User: The target is a thiamine-binding protein domain-containing protein: MSVLLQMAMFPTDKSESKSKEVSEVIKIIKDSGMNYQLTSMATIIETSTMKEALALVEKCYLRLEELGCSRVYATLNFDIRIGHENRLKTKIESVEKHIGEVSK

The starting binder is a nanobody: QGQLVESGGGLVQPGGSLRLSCADAGSTSGIAGMGWYRQAPGKERELVARIWRVLGPDYADFVKGRFTISRDNAKSTLYLQMNSLKPEDTAMYYCAKRARVGRGRSEYYWGQGTRVTVSA

Structure prediction before any mutation:
């Protein structure tokens, strides 16, 4: 199973310290061992189960709570496919088969 | 990446116990998790138990509290304590680690396996 999660998560009650809190969320994703890609608007994460994806989301939120954030905004978009794997790579490769190399 | 060495398998009666060990002589940097998988003849390899560094332990449903995974970081060794063993637990048991290989990418690295036989 391949669970793609597009996530943006950040505090809405902070000023400059916001970039530090967002970096802490990204560090949790980086250290999780899940394949991921940081983009300018969101982080794309691939897990093999929905349980792993949801546990990672909760861990990221709890970190912000630990840092004293009193209001958090998050968007979560899921694309789930049974019997698939490595879709972070293969979705891009499928486009490249049709139009050649893309920025990534 | 052939640096994982399992031990502790063997023959045991139903209801018995074994402790599997997995020594990791490789790099400790970038390891996100370690786990135990098993494969019985004619079946696919399946997760038994895994420790994610960030997310903690995760057990397959069939374990039902009988097995406990643990890691001794000082010895770079992963353990699986197996209690209340059943004939259905007969399989080759593999250690695996998940380690970062590049930007945002990780891969699994596998040991050679240790055999567990539970026979009446």
């Amino acid at each position: 199973m391949s669970v793609l999660l597009q996530m943006a998560m950040f505090p809405t009650d902070k000023s400059e310290s916001k970039s530090k809190e967002v970096s802490e969320v990204i560090k949790i994703i980086k250290d999780s061992g899940m394949n991921y890609q940081l983009t300018s608007m969101a982080t794309i994460i691939e897990t093999s189960t929905m349980k792993e994806a949801l546990a990672l989301v909760e861990k990221c939120y709890l970190r912000l709570e630990e840092l004293g954030c009193s209001r958090v905004y998050a968007t979560l978009n899921f694309d789930i496919r049974i019997g698939h794997e490595n879709r972070l790579k293969t979705k891009i490769e499928s486009v490249e088969k049709h139009i050649g190399e893309v920025s990534k | 990446q052939g640096q994982l060495v399992e031990s502790g398998g063997g023959l045991v009666q139903p209801g018995g116990s074994l402790r599997l060990s997995c020594a990791d002589a490789g790099s400790t940097s970038g390891i996100a998790g370690m786990g135990w998988y098993r494969q019985a003849p004619g079946k696919e390899r399946e997760l038994v138990a895994r420790i994610w560094r960030v997310l903690g332990p995760d057990y397959a449903d069939f374990v039902k509290g009988r097995f406990t995974i643990s890691r001794d970081n000082a010895k770079s060794t992963l353990y699986l304590q197996m209690n209340s063993l059943k004939p259905e637990d007969t399989a080759m048991y593999y250690c695996a680690k998940r380690a970062r290989v590049g930007r945002g990418r990780s891969e699994y690295y596998w040991g050679q396996g240790t055999r567990v036989t539970v026979s009446a």

Where do they meet?

Expert: The site spans target residues K30 to Y36, running from a helix through a loop into a strand, and a helix bearing K51 to K59. The binder's CDR2 loop contacts both stretches, while CDR3 lies mainly along the first. All structures and outcomes here are computed rather than measured, so real binding may differ.

User: Would the R98W mutation hurt the binder's grip on the target?

Expert: Yes, predicted binding weakens greatly. In CDR3, R98 hydrogen-bonds to target N35 and the backbone of G33. With tryptophan, no reliable pose emerges, perhaps because its rigid ring cannot reproduce those bonds.

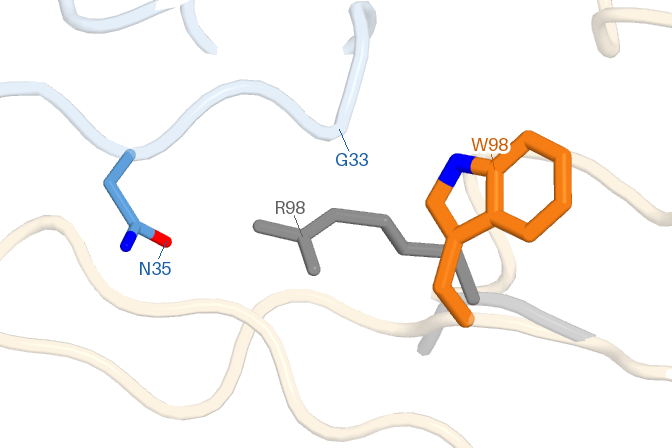
R98W is overlaid on the earlier pose near target G33 and N35, with the old side chain gray, the new one orange and target residues blue. Throughout, dashed lines are the polar contacts of just the one model drawn; only those that persist from model to model count as bonds in the text.

User: Is complex formation favoured or disfavoured by R53Y+V54D+S106Q?

Expert: Strongly disfavoured, in the prediction. Originally, binder R53 forms a salt bridge with target D31, V54 rests against target D31, S32 and K59, and the S106 backbone bonds to target N35. The variant cannot be placed with confidence. Aspartate beside target D31 could be repelled, but no mutation is isolated.

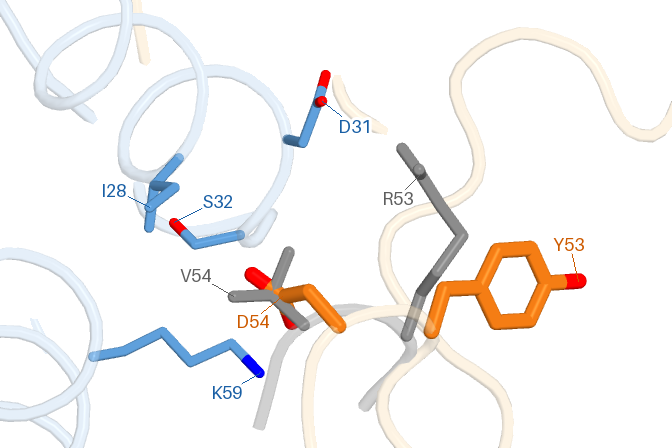
V54D and R53Y are overlaid on the earlier pose near target I28, D31, S32 and K59.

User: Relative to the start, is S106N a tighter or a looser binder?

Expert: Tighter, as modelled. Asparagine keeps serine's backbone bond to target N35, touches G33 and adds hydrogen bonds to the G33 and M34 backbone. Its amide seems to suit this loop's exposed peptide groups. This becomes the best design so far.

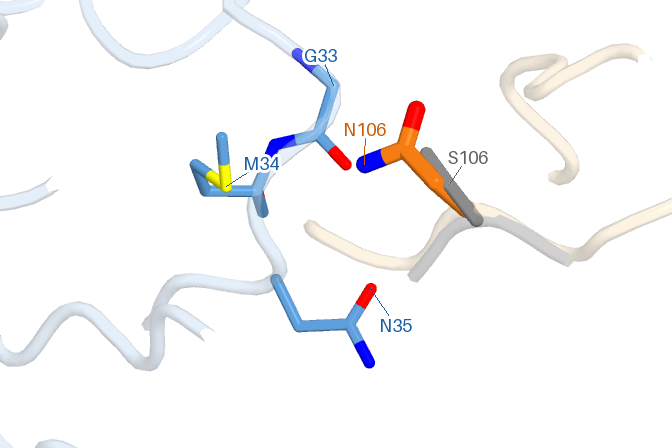
S106N is shown with target G33, M34 and N35.

User: So if I add R50W+V54I+R98N, does binding go down?

Expert: Yes, it is expected to drop steeply. The mutations replace R50, which pairs with target E52, along with V54 and the loop-binding R98. No dependable pose remains to show which loss matters most.

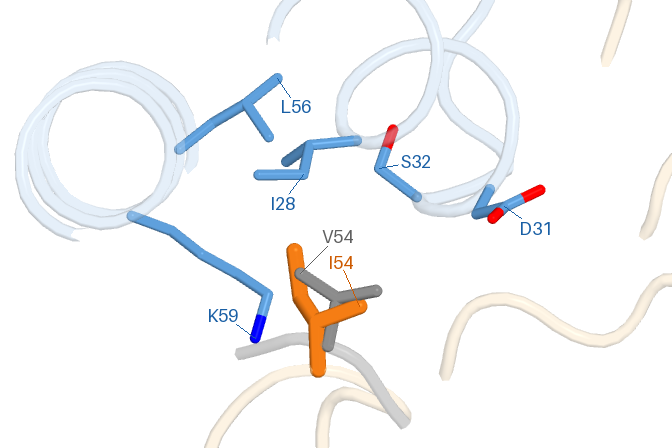
V54I is shown with target I28, D31, S32, L56 and K59.

User: Would D58F hurt the grip?

Expert: No, it is predicted to improve it. In CDR2, D58 forms a salt bridge with target K51 but sits near the negative E52. Phenylalanine instead lies against target K51, E52 and A55. Relieving repulsion and covering their hydrocarbon portions probably outweighs the lost salt bridge. D58F is carried forward with S106N.

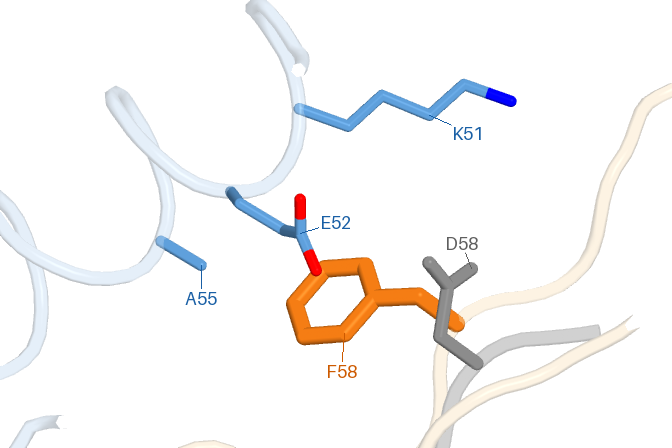
D58F is shown with target K51, E52 and A55.

User: Does N106T favour or disfavour the complex?

Expert: It heavily disfavours the modelled complex. Threonine still bonds to target G33 and N35 but misses the M34 backbone, and binder R98 loses its hold on target G33. Branching close to the main chain may unsettle this part of CDR3.

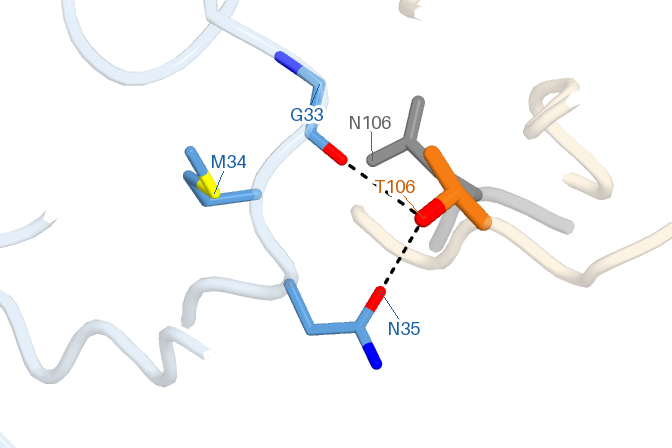
N106T is shown with target G33, M34 and N35.

User: Against the best design so far, is R98Q tighter or looser?

Expert: Much looser, by prediction. Arginine reaches target G33 and N35, whereas glutamine makes no lasting contact, and binder N106 loses its bond to target M34. As tryptophan also fares badly, arginine's combination of reach and hydrogen-bond donors appears important.

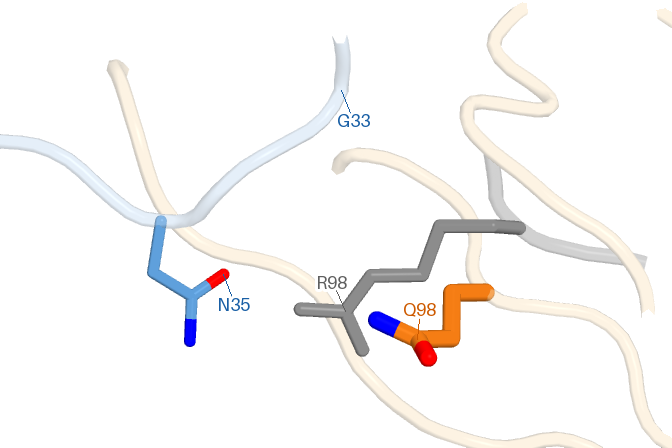
R98Q is shown with target G33 and N35.

User: If I introduce V54Y+L55V+R98S, does binding fall?

Expert: Yes, computed binding falls sharply. Beforehand, V54 touches target D31 and S32, and L55 nestles against target A55, L56 and K59. Afterwards, the binder's placement is uncertain. Losing R98 might suffice, so this says little about either CDR2 mutation.

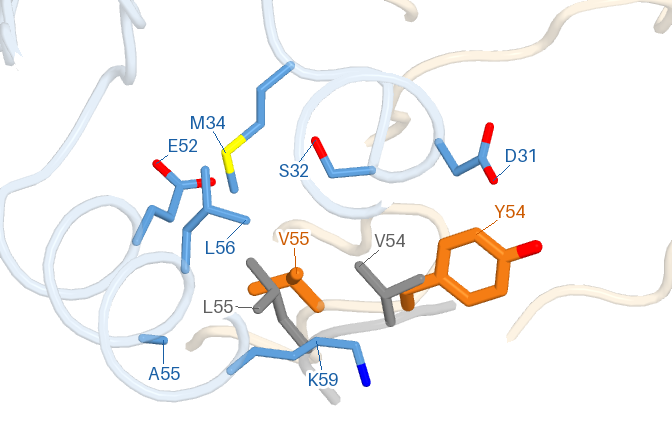
L55V and V54Y are shown with target D31, S32, A55, L56 and K59.

User: Would V54T alone weaken the hold?

Expert: Yes, the predicted hold is far weaker. Threonine gains hydrogen bonds with target D31 and K59 but gives up valine's packing against S32, while binder R98 lets go of target G33. The side chains are similar in size, which suggests this spot prefers a methyl to a hydroxyl.

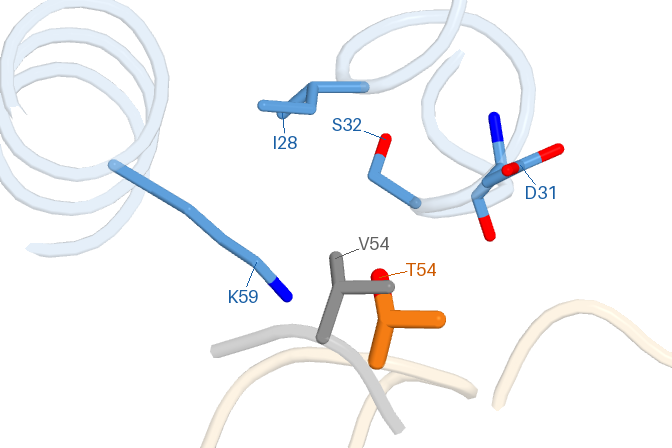
V54T is shown with target I28, D31, S32 and K59.

User: Is the complex favoured or disfavoured by A32V+A99K+N106S?

Expert: Disfavoured, as computed. In CDR1, A32 only grazes the target, whereas valine presses against target G33. Binder position 99 makes no stable contact either way, and serine at 106 lacks asparagine's bond to target M34. This round cannot separate their effects.

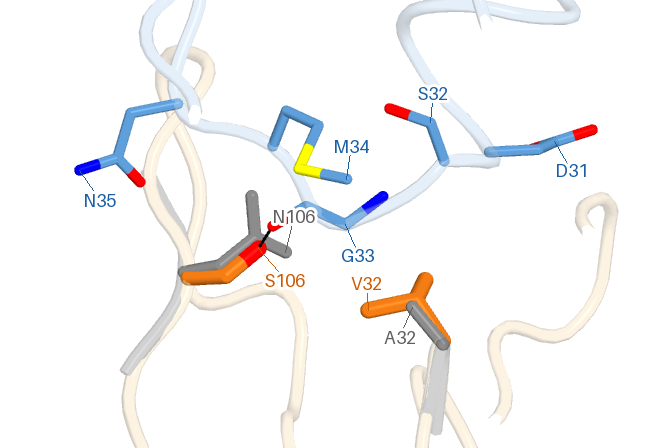
N106S and A32V are shown with target D31 through N35.

User: Is R53I+R100I+N106A tighter or looser than the best design so far?

Expert: It is predicted to be tighter. By now R53 only brushes target D31, and isoleucine there has no steady partner. In CDR3, R100I trades a salt bridge with target D31 and a bond to the K30 backbone for packing against D31. Binder A106 loses asparagine's side-chain bonds but still touches target G33 and bonds to N35 through its backbone. Those lost polar contacts seem dispensable here, though no single mutation earns the credit. All three are carried forward with D58F.

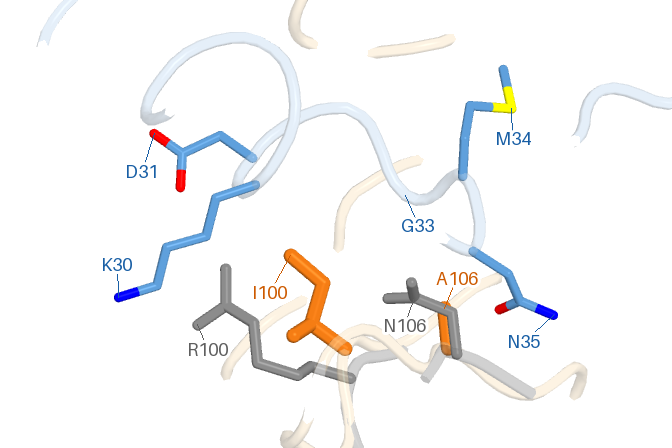
N106A and R100I are shown with target K30, D31, G33, M34 and N35.

User: So with V54I+I100D+G104M, does binding go down?

Expert: Yes, expected binding drops a long way. Binder I54 reaches target I28 but leaves K59, and D100 loses the contact with target D31, possibly through repulsion. Binder M104 meets target Q37 and L88 but lacks glycine's backbone bond to Y36. Any of these could contribute.

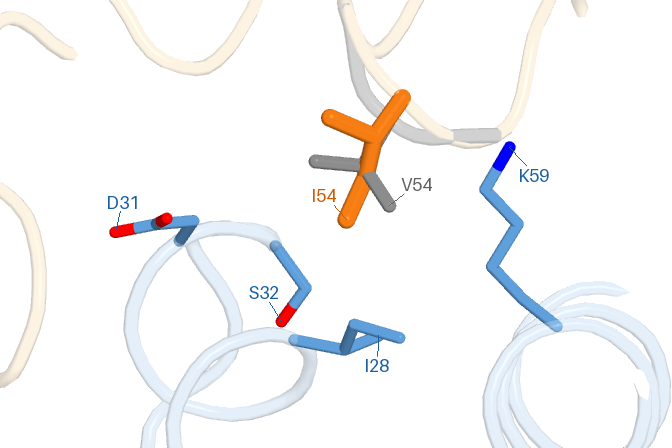
V54I is shown with target I28, D31, S32 and K59.

User: Would W52Y+L55W+I100N hurt the grip?

Expert: Yes, severely, according to the prediction. In CDR2, W52 covers target G33, M34 and E52 and hydrogen-bonds to E52. Binder L55 lies on the helix around target A55, and I100 on target D31. The variant has no trustworthy pose, so disrupted packing is only a plausible explanation.

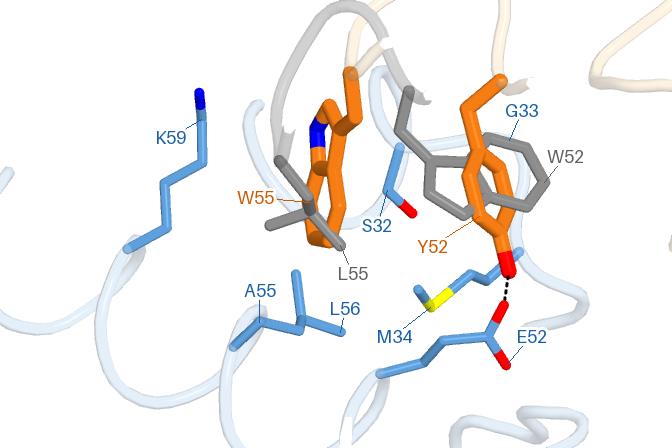
L55W and W52Y are shown with target G33, M34, E52, A55, L56 and K59.

User: Does R50K favour or disfavour complex formation?

Expert: Neither; predicted binding is about the same. Lysine preserves this CDR2 position's salt bridge with target E52, suggesting that either positive side chain serves. The best design so far keeps R50.

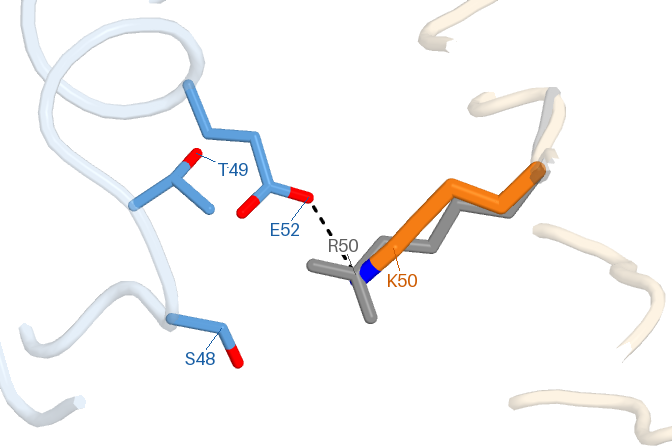
R50K is shown with target S48, T49 and E52.

User: Is F58D+I100R+A106S tighter or looser?

Expert: Looser, as modelled. Binder D58 regains its salt bridge to target K51, but sits near E52 again without the ring's packing. Binder R100 and S106 bond to the backbones of target D31 and G33, respectively. The earlier D58F round points to losing phenylalanine as a likely cause, though it is not isolated here.

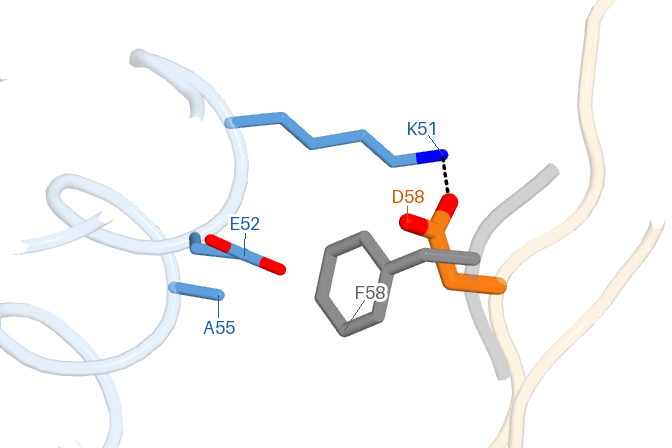
F58D is shown with target K51, E52 and A55.

User: If I introduce A32V by itself, does binding go down?

Expert: Yes, it is predicted to drop. Valine turns a glancing contact into packing against target G33, but binder I100, G104 and A106 lose contacts with target D31, Y36 and G33, respectively. The extra bulk may nudge CDR3 out of place.

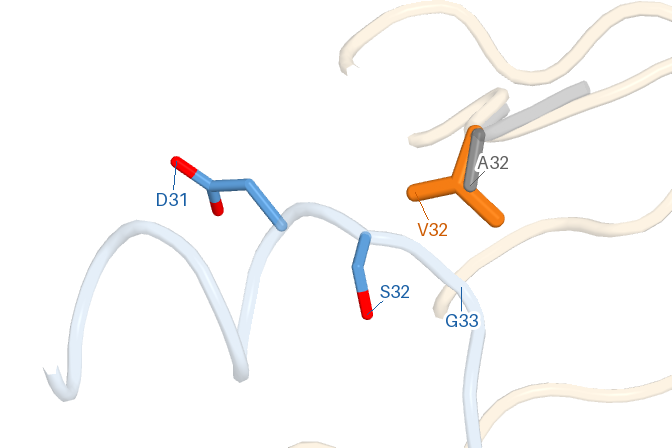
A32V is shown with target D31, S32 and G33.

User: Would G104R weaken the binder's hold?

Expert: Yes, the computed hold is weaker. Glycine pairs backbone to backbone with target Y36, whereas arginine merely skims Y36 and Q37. Binder A106 also loses its bond to target N35. Glycine's flexibility probably lets CDR3 align with this strand.

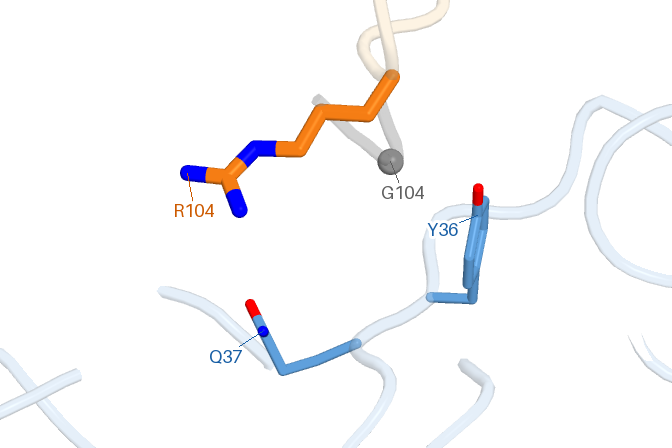
G104R is shown with target Y36 and Q37.

User: Is the complex favoured or disfavoured by A106S?

Expert: Neither; expected affinity is roughly unchanged. Serine keeps alanine's contacts with target G33 and N35 and adds a hydrogen bond to the G33 backbone, which may only repay the cost of taking its hydroxyl out of water. A106 stays.

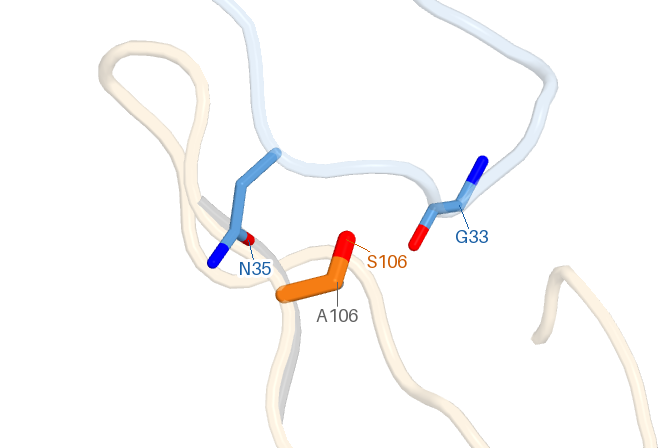
A106S is shown with target G33 and N35.

User: Which design is best overall?

Expert: The one carrying R53I+D58F+R100I+S106A relative to the start. It is predicted to bind far better, with a confidently modelled interface.

Its sequence is: QGQLVESGGGLVQPGGSLRLSCADAGSTSGIAGMGWYRQAPGKERELVARIWIVLGPFYADFVKGRFTISRDNAKSTLYLQMNSLKPEDTAMYYCAKRAIVGRGRAEYYWGQGTRVTVSA

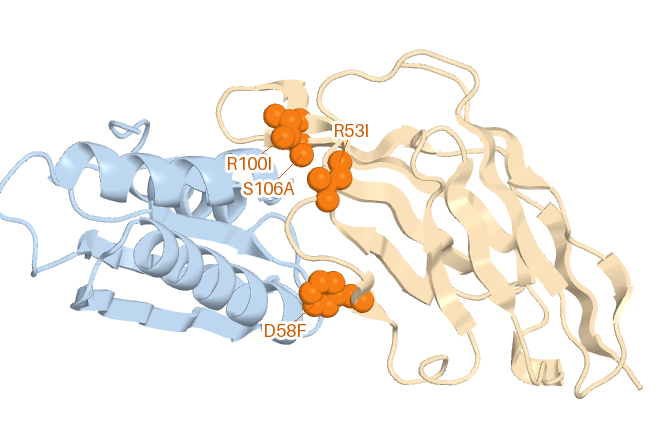
The final complex shows the target in pale blue and the binder in pale orange, with side chains that differ from the start as orange spheres.

User: What does this target want from a binder?

Expert: In CDR2, the predictions favour a largely nonpolar face: V54 against target D31, S32 and K59, and phenylalanine rather than aspartate at 58, over target K51, E52 and A55. Binder W52 and L55 complete that face, though neither is varied alone. Arginine or lysine at 50 pairs with target E52.

In CDR3, they favour R98 bonding to target G33 and N35, and glycine at 104 pairing with target Y36. At binder position 106, alanine and serine are comparable, and asparagine beats serine in the starting design. Isoleucines at 53 and 100 are supported only as part of a combination.

They argue against replacing binder R98 or G104, putting threonine at 54 or 106, and enlarging A32 to valine. A new contact seems to offer little when it disturbs CDR3's hold on the target's loop and strand.